The target was a CENP-V/GFA domain-containing protein from Pseudoalteromonas.

Target sequence: MAREYNGGCLCGNIRFVATGEARNPHTCSCKMCQRHSGSLTQVWVEFDKKDVNWVGPGGIPKTWRSSDYSSRSFCDVCGSTLGAIDDDPVIALVLGTFDSPNRVALRPTSHSYVSKKPKWWHVNAEV

Starting antibody Fv, numbered sequentially along each chain: VH: EVQLLESGPELVRLGASVKVSCKASGYTEQPYSDYWVKQSHGKSLEWIGYIRAETGSISYNQKFKGKATLTVDKSSSTAFMHLNSLTSEDSAVYYCARRLYTDDPDSINDYWGQGTSVTVSS VL: DIVMTQAAPSVPVTPGESVSISCRSSKSLVDQVGITQLYWFLQRPGQSPQLLIYRASNRYSGVPDRFSGSGSGTAFTLRISKVEAEDVGVYYCMQEWDTPQTFGGGTKLDVK

Backbone model:
Amino acid sequence: MAREYNGGCLCGNIRFVATGEARNPHTCSCKMCQRHSGSLTQVWVEFDKKDVNWVGPGGIPKTWRSSDYSSRSFCDVCGSTLGAIDDDPVIALVLGTFDSPNRVALRPTSHSYVSKKPKWWHVNAEV
Amino acid sequence: EVQLLESGPELVRLGASVKVSCKASGYTEQPYSDYWVKQSHGKSLEWIGYIRAETGSISYNQKFKGKATLTVDKSSSTAFMHLNSLTSEDSAVYYCARRLYTDDPDSINDYWGQGTSVTVSS
Amino acid sequence: DIVMTQAAPSVPVTPGESVSISCRSSKSLVDQVGITQLYWFLQRPGQSPQLLIYRASNRYSGVPDRFSGSGSGTAFTLRISKVEAEDVGVYYCMQEWDTPQTFGGGTKLDVK
């Protein structure tokens, strides 16, 4: 089912329009996600690269090559984390950047690296 | 160094199913994706799909959607590809491959199994 | 789907000579971060494919420097200088810009 999802950074410099299937919404508490976001848990949703269009005045976000397969994207004006652009034909977007994150298709269905977060930090995606 | 060992050759009937396994030797905590490639006799390579083990992300070539099902067993470092409703067009060599991910942006780590021959008989 | 075309299905070569293998894509393979998502593989007789060149121009670990990749956009070249007998096989280009990932038809290198 084709959908349109809109979002962007805090300052509005970077904006995206994602269409098509929102795939594999999940949480990740790995150390890299923690450091990149400054949060104990990052929430990701994946789209095909061709289905994400960068429509804000800043165009395509700045990136930093964080690994041998992925570049972490961010707004270079306000610092907002936006996602990751992989060598695989996938863009992972941070759910917190979506204008309307409370959609059924965006609800996390799996949780990665749960053991890497503090034990007192609990993540629930209840309906 | 990772080595991928695929299950052995399969001779199967029309309409049956087959499950090909791909076991990695050597322990690693690094994230990885497993992907599968079909090579029909004398033909080029066709990408079937991949599965990213740590996130469960799966992508299929639309041509193989409904034909192939990819799974992983992380505890045994084994990838599986299930092919259903076999026809003569499914006779091919099937390769598994693993992309092992590291934090070194100037590298790549790509490993291939030896291939599994699947022959579909009438 | 992005179509990958290798116009030459076979190239004969004499050991010690240089050869170039061409690959074209139906769409630019430069992705949104400026990385060219083009890969070259060698499949020697009776063996599985092995990666030679990643991201258009980077040699994979253990690949001799006589192998080099070049190109950007839609046109790519794999160059093999001073070909050796062990270089026999079929060379494939592949793109990872879009799903499904696709391979070229292959170019067989006949080393004589």

The structures and binding effects described here came from computation, not from measurement.

Round 1 changed D to H at light-chain position 98, where the aspartate formed a salt bridge with target K50. The predicted consequence was weaker binding. The variant could not be placed reliably on the target, but losing the negative charge beside that lysine was a plausible cause.

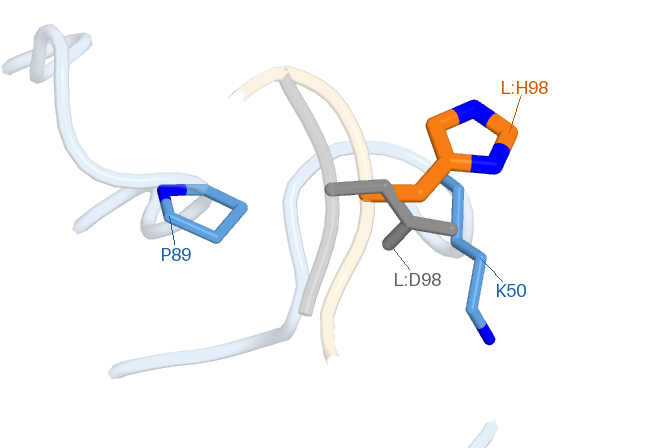
Light-chain D to H at position 98, with the old side chain gray, the new one orange, and target K50 and P89 blue. In every panel, a dashed line is a polar contact in that particular model; the text follows the consensus of the predictions, so the two can differ.

Round 2 tried Q to L at light-chain position 32, which hydrogen-bonded to the backbone of target K49. With this edit, the modelled binder appeared to bind less tightly. Its contacts were uncertain, though leucine's side chain could not have supplied that bond.

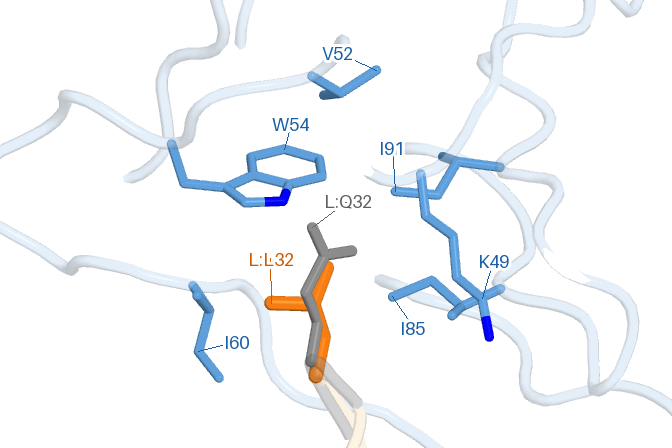
Light-chain Q to L at position 32, with target K49, I85 and I91.

Round 3 changed V to A at light-chain position 33, which rested against target T63 and I85. The edit was predicted to enhance affinity greatly, and it was kept. Alanine touched the same two residues, while light-chain D31 gained packing against target K49. The smaller side chain may have let CDR-L1 settle more comfortably.

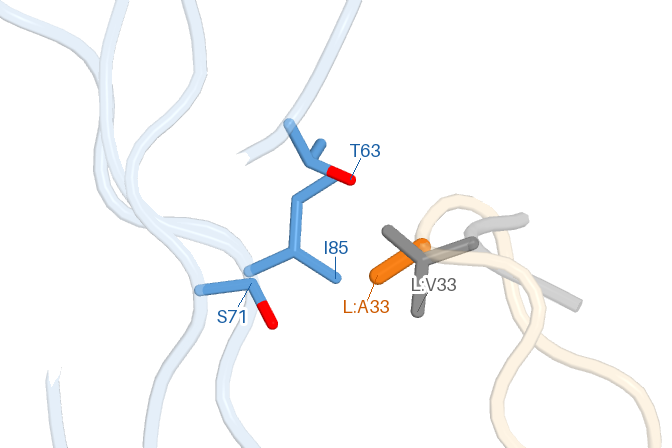
Light-chain V to A at position 33, with target T63, S71 and I85.

Round 4 combined E to N at heavy-chain position 54 with R to E at light-chain position 55. The glutamate had contacted target S112 and Y113. The arginine, though near target R65, had formed a salt bridge with target D87 and a hydrogen bond to the target's D68 backbone. Against the best design so far, the variant ranked far lower for predicted binding.

Heavy-chain N54 held no steady contact. Light-chain E55 paired with target R65 but put a negative charge beside target D87. Either that repulsion or the lost contacts could have outweighed the new bridge.

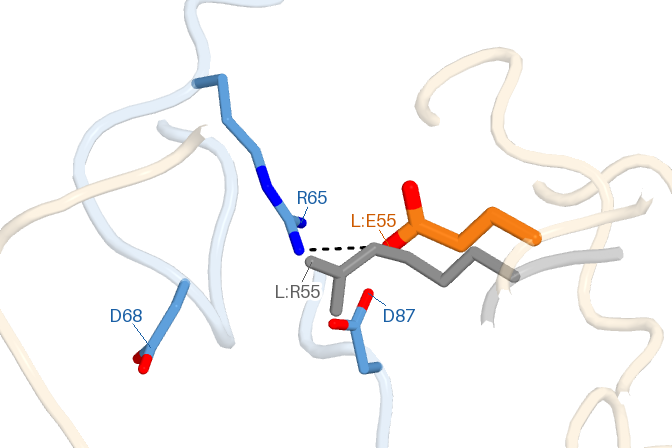
Light-chain R to E at position 55, with target R65, D68 and D87.

Round 5 paired P to A at heavy-chain position 105 with Q to Y at light-chain position 37. The proline had leaned on target R65, and the glutamine had hydrogen-bonded to target D87. Predicted binding was sharply down. No dependable structure emerged, so a loosened CDR-H3 and a crowded tyrosine remained only guesses.

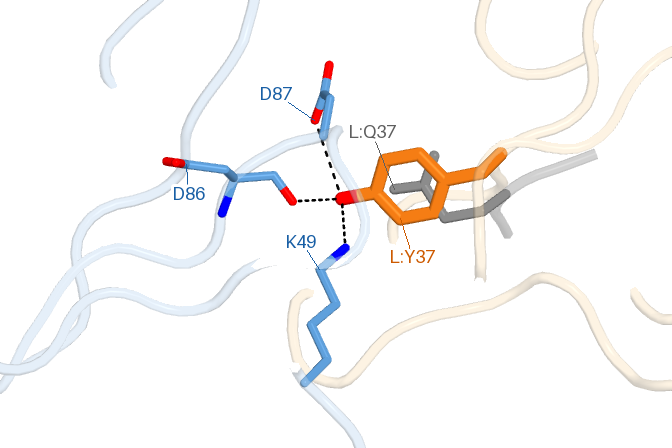
Light-chain Q to Y at position 37, with target K49, D86 and D87.

Round 6 made two heavy-chain edits, T to N at position 55 and G to H at position 56. The threonine had touched target H26 and bonded through its backbone to target N24, which the glycine grazed. The computed result was roughly preserved binding, and neither edit was kept. Asparagine only brushed target N24, histidine found no steady partner, and heavy-chain S57 lost its hydrogen bond to target E46. The contacts did not explain why this cost so little.

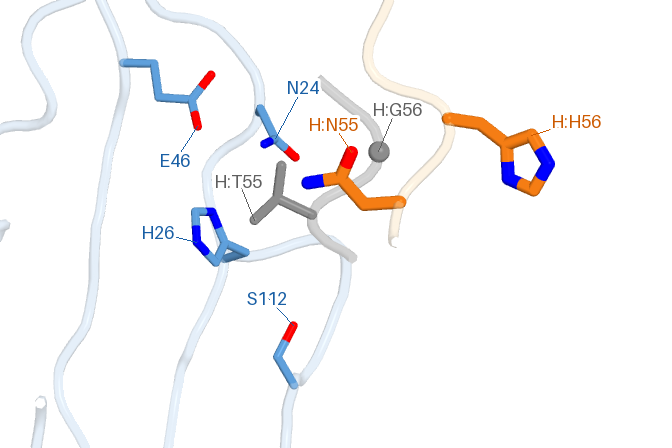
Heavy-chain T to N at position 55 and G to H at position 56, with target N24, H26 and E46.

Round 7 changed P to S at heavy-chain position 105 and Q to V at light-chain position 32. The proline had contacted target R65, and the glutamine target K49 and I91. With these edits, the modelled binder appeared to bind far less tightly. Its placement was unresolved. Valine, like leucine earlier, could not replace glutamine's hydrogen bond, but losing the proline may also have mattered.

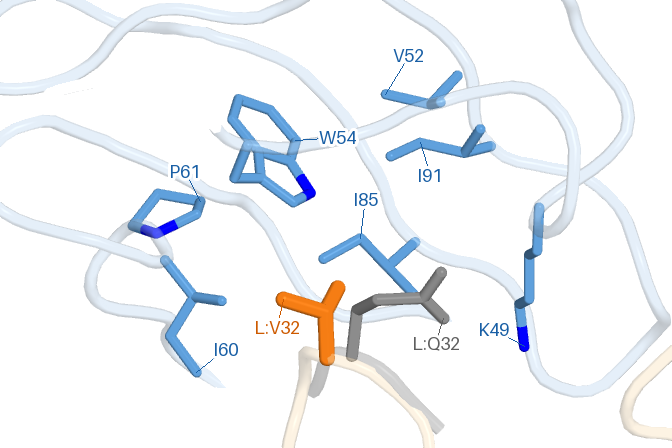
Light-chain Q to V at position 32, with target K49, I85 and I91.

Round 8 tried S to V at heavy-chain position 57 and R to H at light-chain position 55. The serine had bonded to target E46, and the arginine to target D68 and D87. Compared with the best design so far, the pair was predicted to reduce affinity. Valine lay against target N24, which lost its bond to heavy-chain T55. Histidine offered target D87 a hydrogen bond in place of a salt bridge. A new bridge from heavy-chain R52 to target E46 apparently did not compensate.

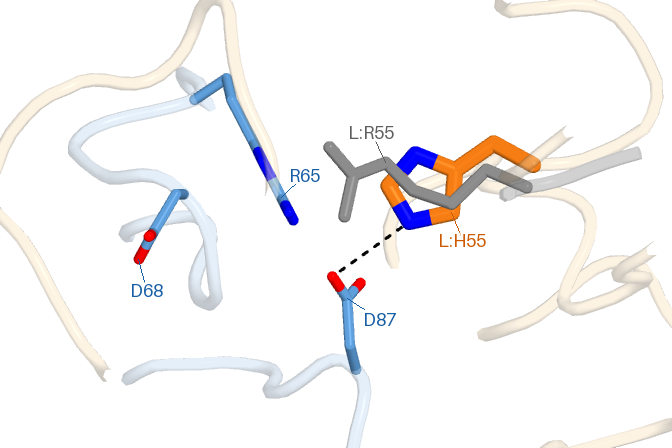
Light-chain R to H at position 55, with target R65, D68 and D87.

Round 9 made heavy-chain edits T to M at position 55 and R to K at position 99. The threonine had contacted target N24 and H26, while the arginine had no steady target partner. The variant ranked higher for predicted binding, and both edits were carried forward. Methionine kept the backbone bond to target N24 and reached target Y69, while lysine formed a salt bridge with target D88. Either could have supplied the gain.

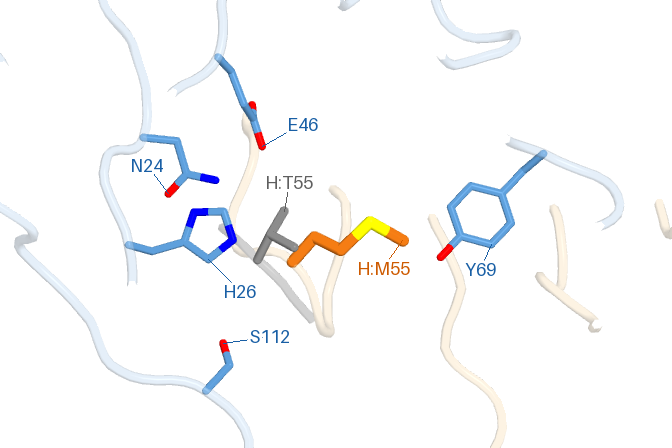
Heavy-chain T to M at position 55, with target N24, H26 and Y69.

Round 10 combined N to Y at heavy-chain position 109 with D to V at light-chain position 31. The asparagine had hydrogen-bonded to target D68, and the aspartate had paired with target K49. Predicted binding fell steeply. The new contacts could not be trusted, but replacing two polar partners with greasier side chains was a likely cost.

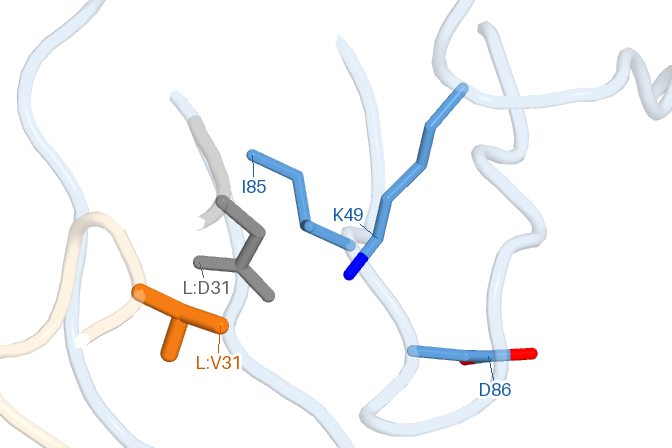
Light-chain D to V at position 31, with target K49, I85 and D86.

Round 11 changed P to R at heavy-chain position 31 and T to V at light-chain position 99. The proline had skimmed target Y113, and the threonine target D48, K50 and P89. The predicted effect was essentially unchanged binding, so neither was adopted. Arginine settled against target Y113 and valine against target P89, but heavy-chain Y50 lost its packing with target D88, perhaps offsetting the gains.

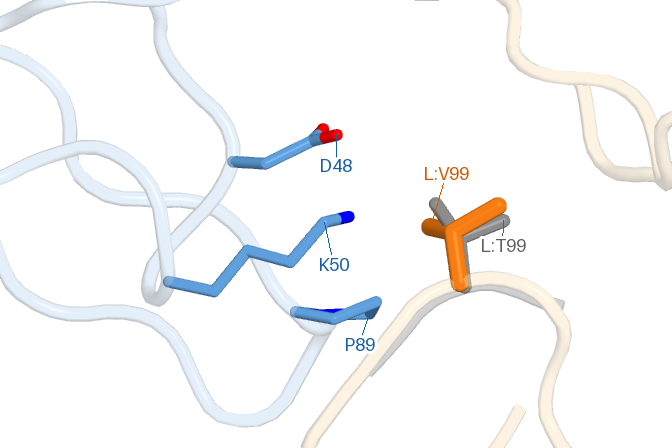
Light-chain T to V at position 99, with target D48, K50 and P89.

Round 12 paired M to I at heavy-chain position 55 with E to S at light-chain position 96. The methionine had contacted target N24 and Y69, and the glutamate had sat against target D88, another acid. With these edits, the modelled binder appeared to bind more tightly, and both were kept.

Isoleucine retained the backbone bond to target N24 and touched target H26. Serine hydrogen-bonded to the backbone of target D87, and heavy-chain Y35 bonded to target D88. Heavy-chain R52 and K99 lost their salt bridges, so relieved repulsion or better packing may have counted for more.

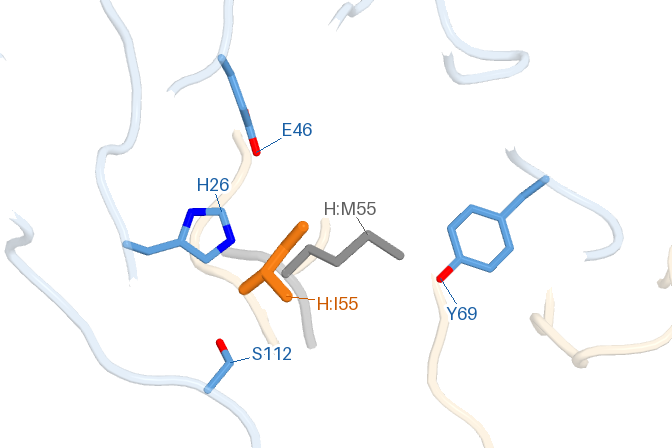
Heavy-chain M to I at position 55, with target H26, E46 and Y69.

Round 13 changed only R to F at light-chain position 55, the partner of target D68 and D87. Compared with the best design so far, this was predicted to reduce affinity. Phenylalanine lay against target R65 and D87, but packing seemed a poor substitute for the salt bridge and backbone bond, which every replacement here had lost.

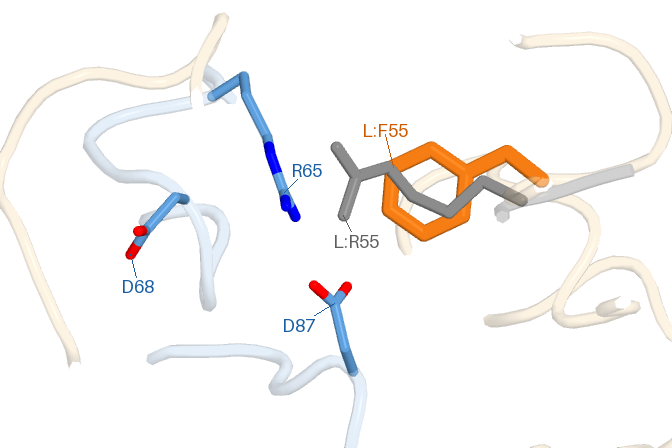
Light-chain R to F at position 55, with target R65, D68 and D87.

Round 14 changed T to S at both heavy-chain position 102 and light-chain position 99. The first threonine had hydrogen-bonded to target D68, and the second had lightly touched target D48, K50 and P89. Predicted binding was about flat, and neither edit was kept. Heavy-chain S102 preserved the bonds, probably because they needed only a backbone and a hydroxyl, while light-chain S99 rested on target P89.

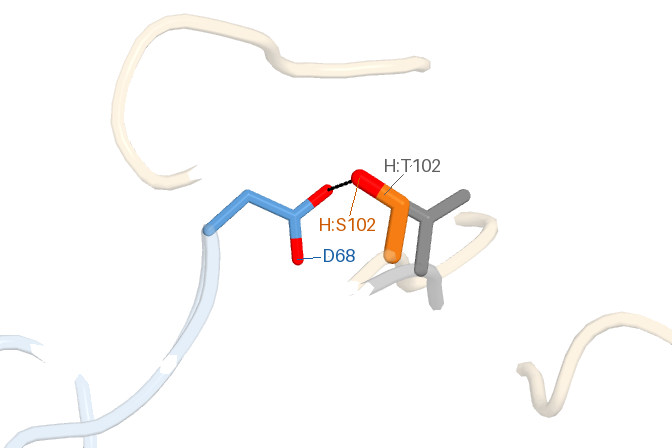
Heavy-chain T to S at position 102, with target D68.

The best design overall came from round 12 and ranked far above the start for predicted binding, with a confidently modelled interface. It carried heavy-chain T to I at position 55 and R to K at position 99, plus light-chain V to A at position 33 and E to S at position 96.

Its sequence: VH: EVQLLESGPELVRLGASVKVSCKASGYTEQPYSDYWVKQSHGKSLEWIGYIRAEIGSISYNQKFKGKATLTVDKSSSTAFMHLNSLTSEDSAVYYCARKLYTDDPDSINDYWGQGTSVTVSS VL: DIVMTQAAPSVPVTPGESVSISCRSSKSLVDQAGITQLYWFLQRPGQSPQLLIYRASNRYSGVPDRFSGSGSGTAFTLRISKVEAEDVGVYYCMQSWDTPQTFGGGTKLDVK

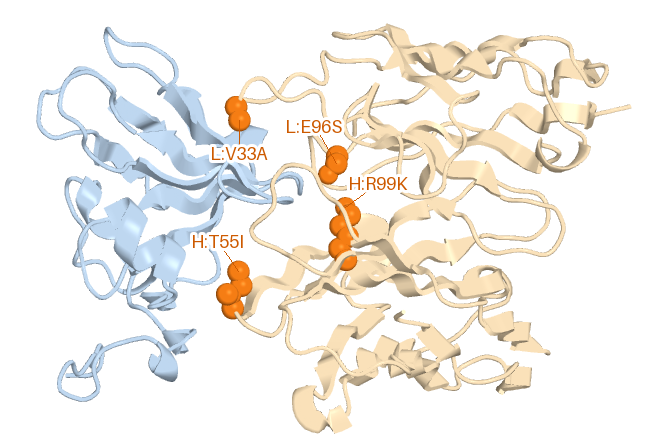
The whole final complex, with the target pale blue, the binder pale orange and side chains changed from the start as orange spheres.

Overall, the predictions favored matching the target's charges: light-chain D31 and D98 for target K49 and K50, and light-chain R55 for target D87. They also favored hydrogen-bonding glutamines at light-chain positions 32 and 37, a small alanine at light-chain 33, and a neutral serine at light-chain 96. On the heavy chain, the preferred design had R52 and Y101 against target Y69, a hydrophobic I55 against target H26, and a hydroxyl at position 102 for target D68.

The evidence was cleanest at light-chain positions 32, 33, 55 and 98, each edited alone. The predictions argued against trading polar partners for hydrophobic packing and, more tentatively, against placing acids beside target D87 and D88.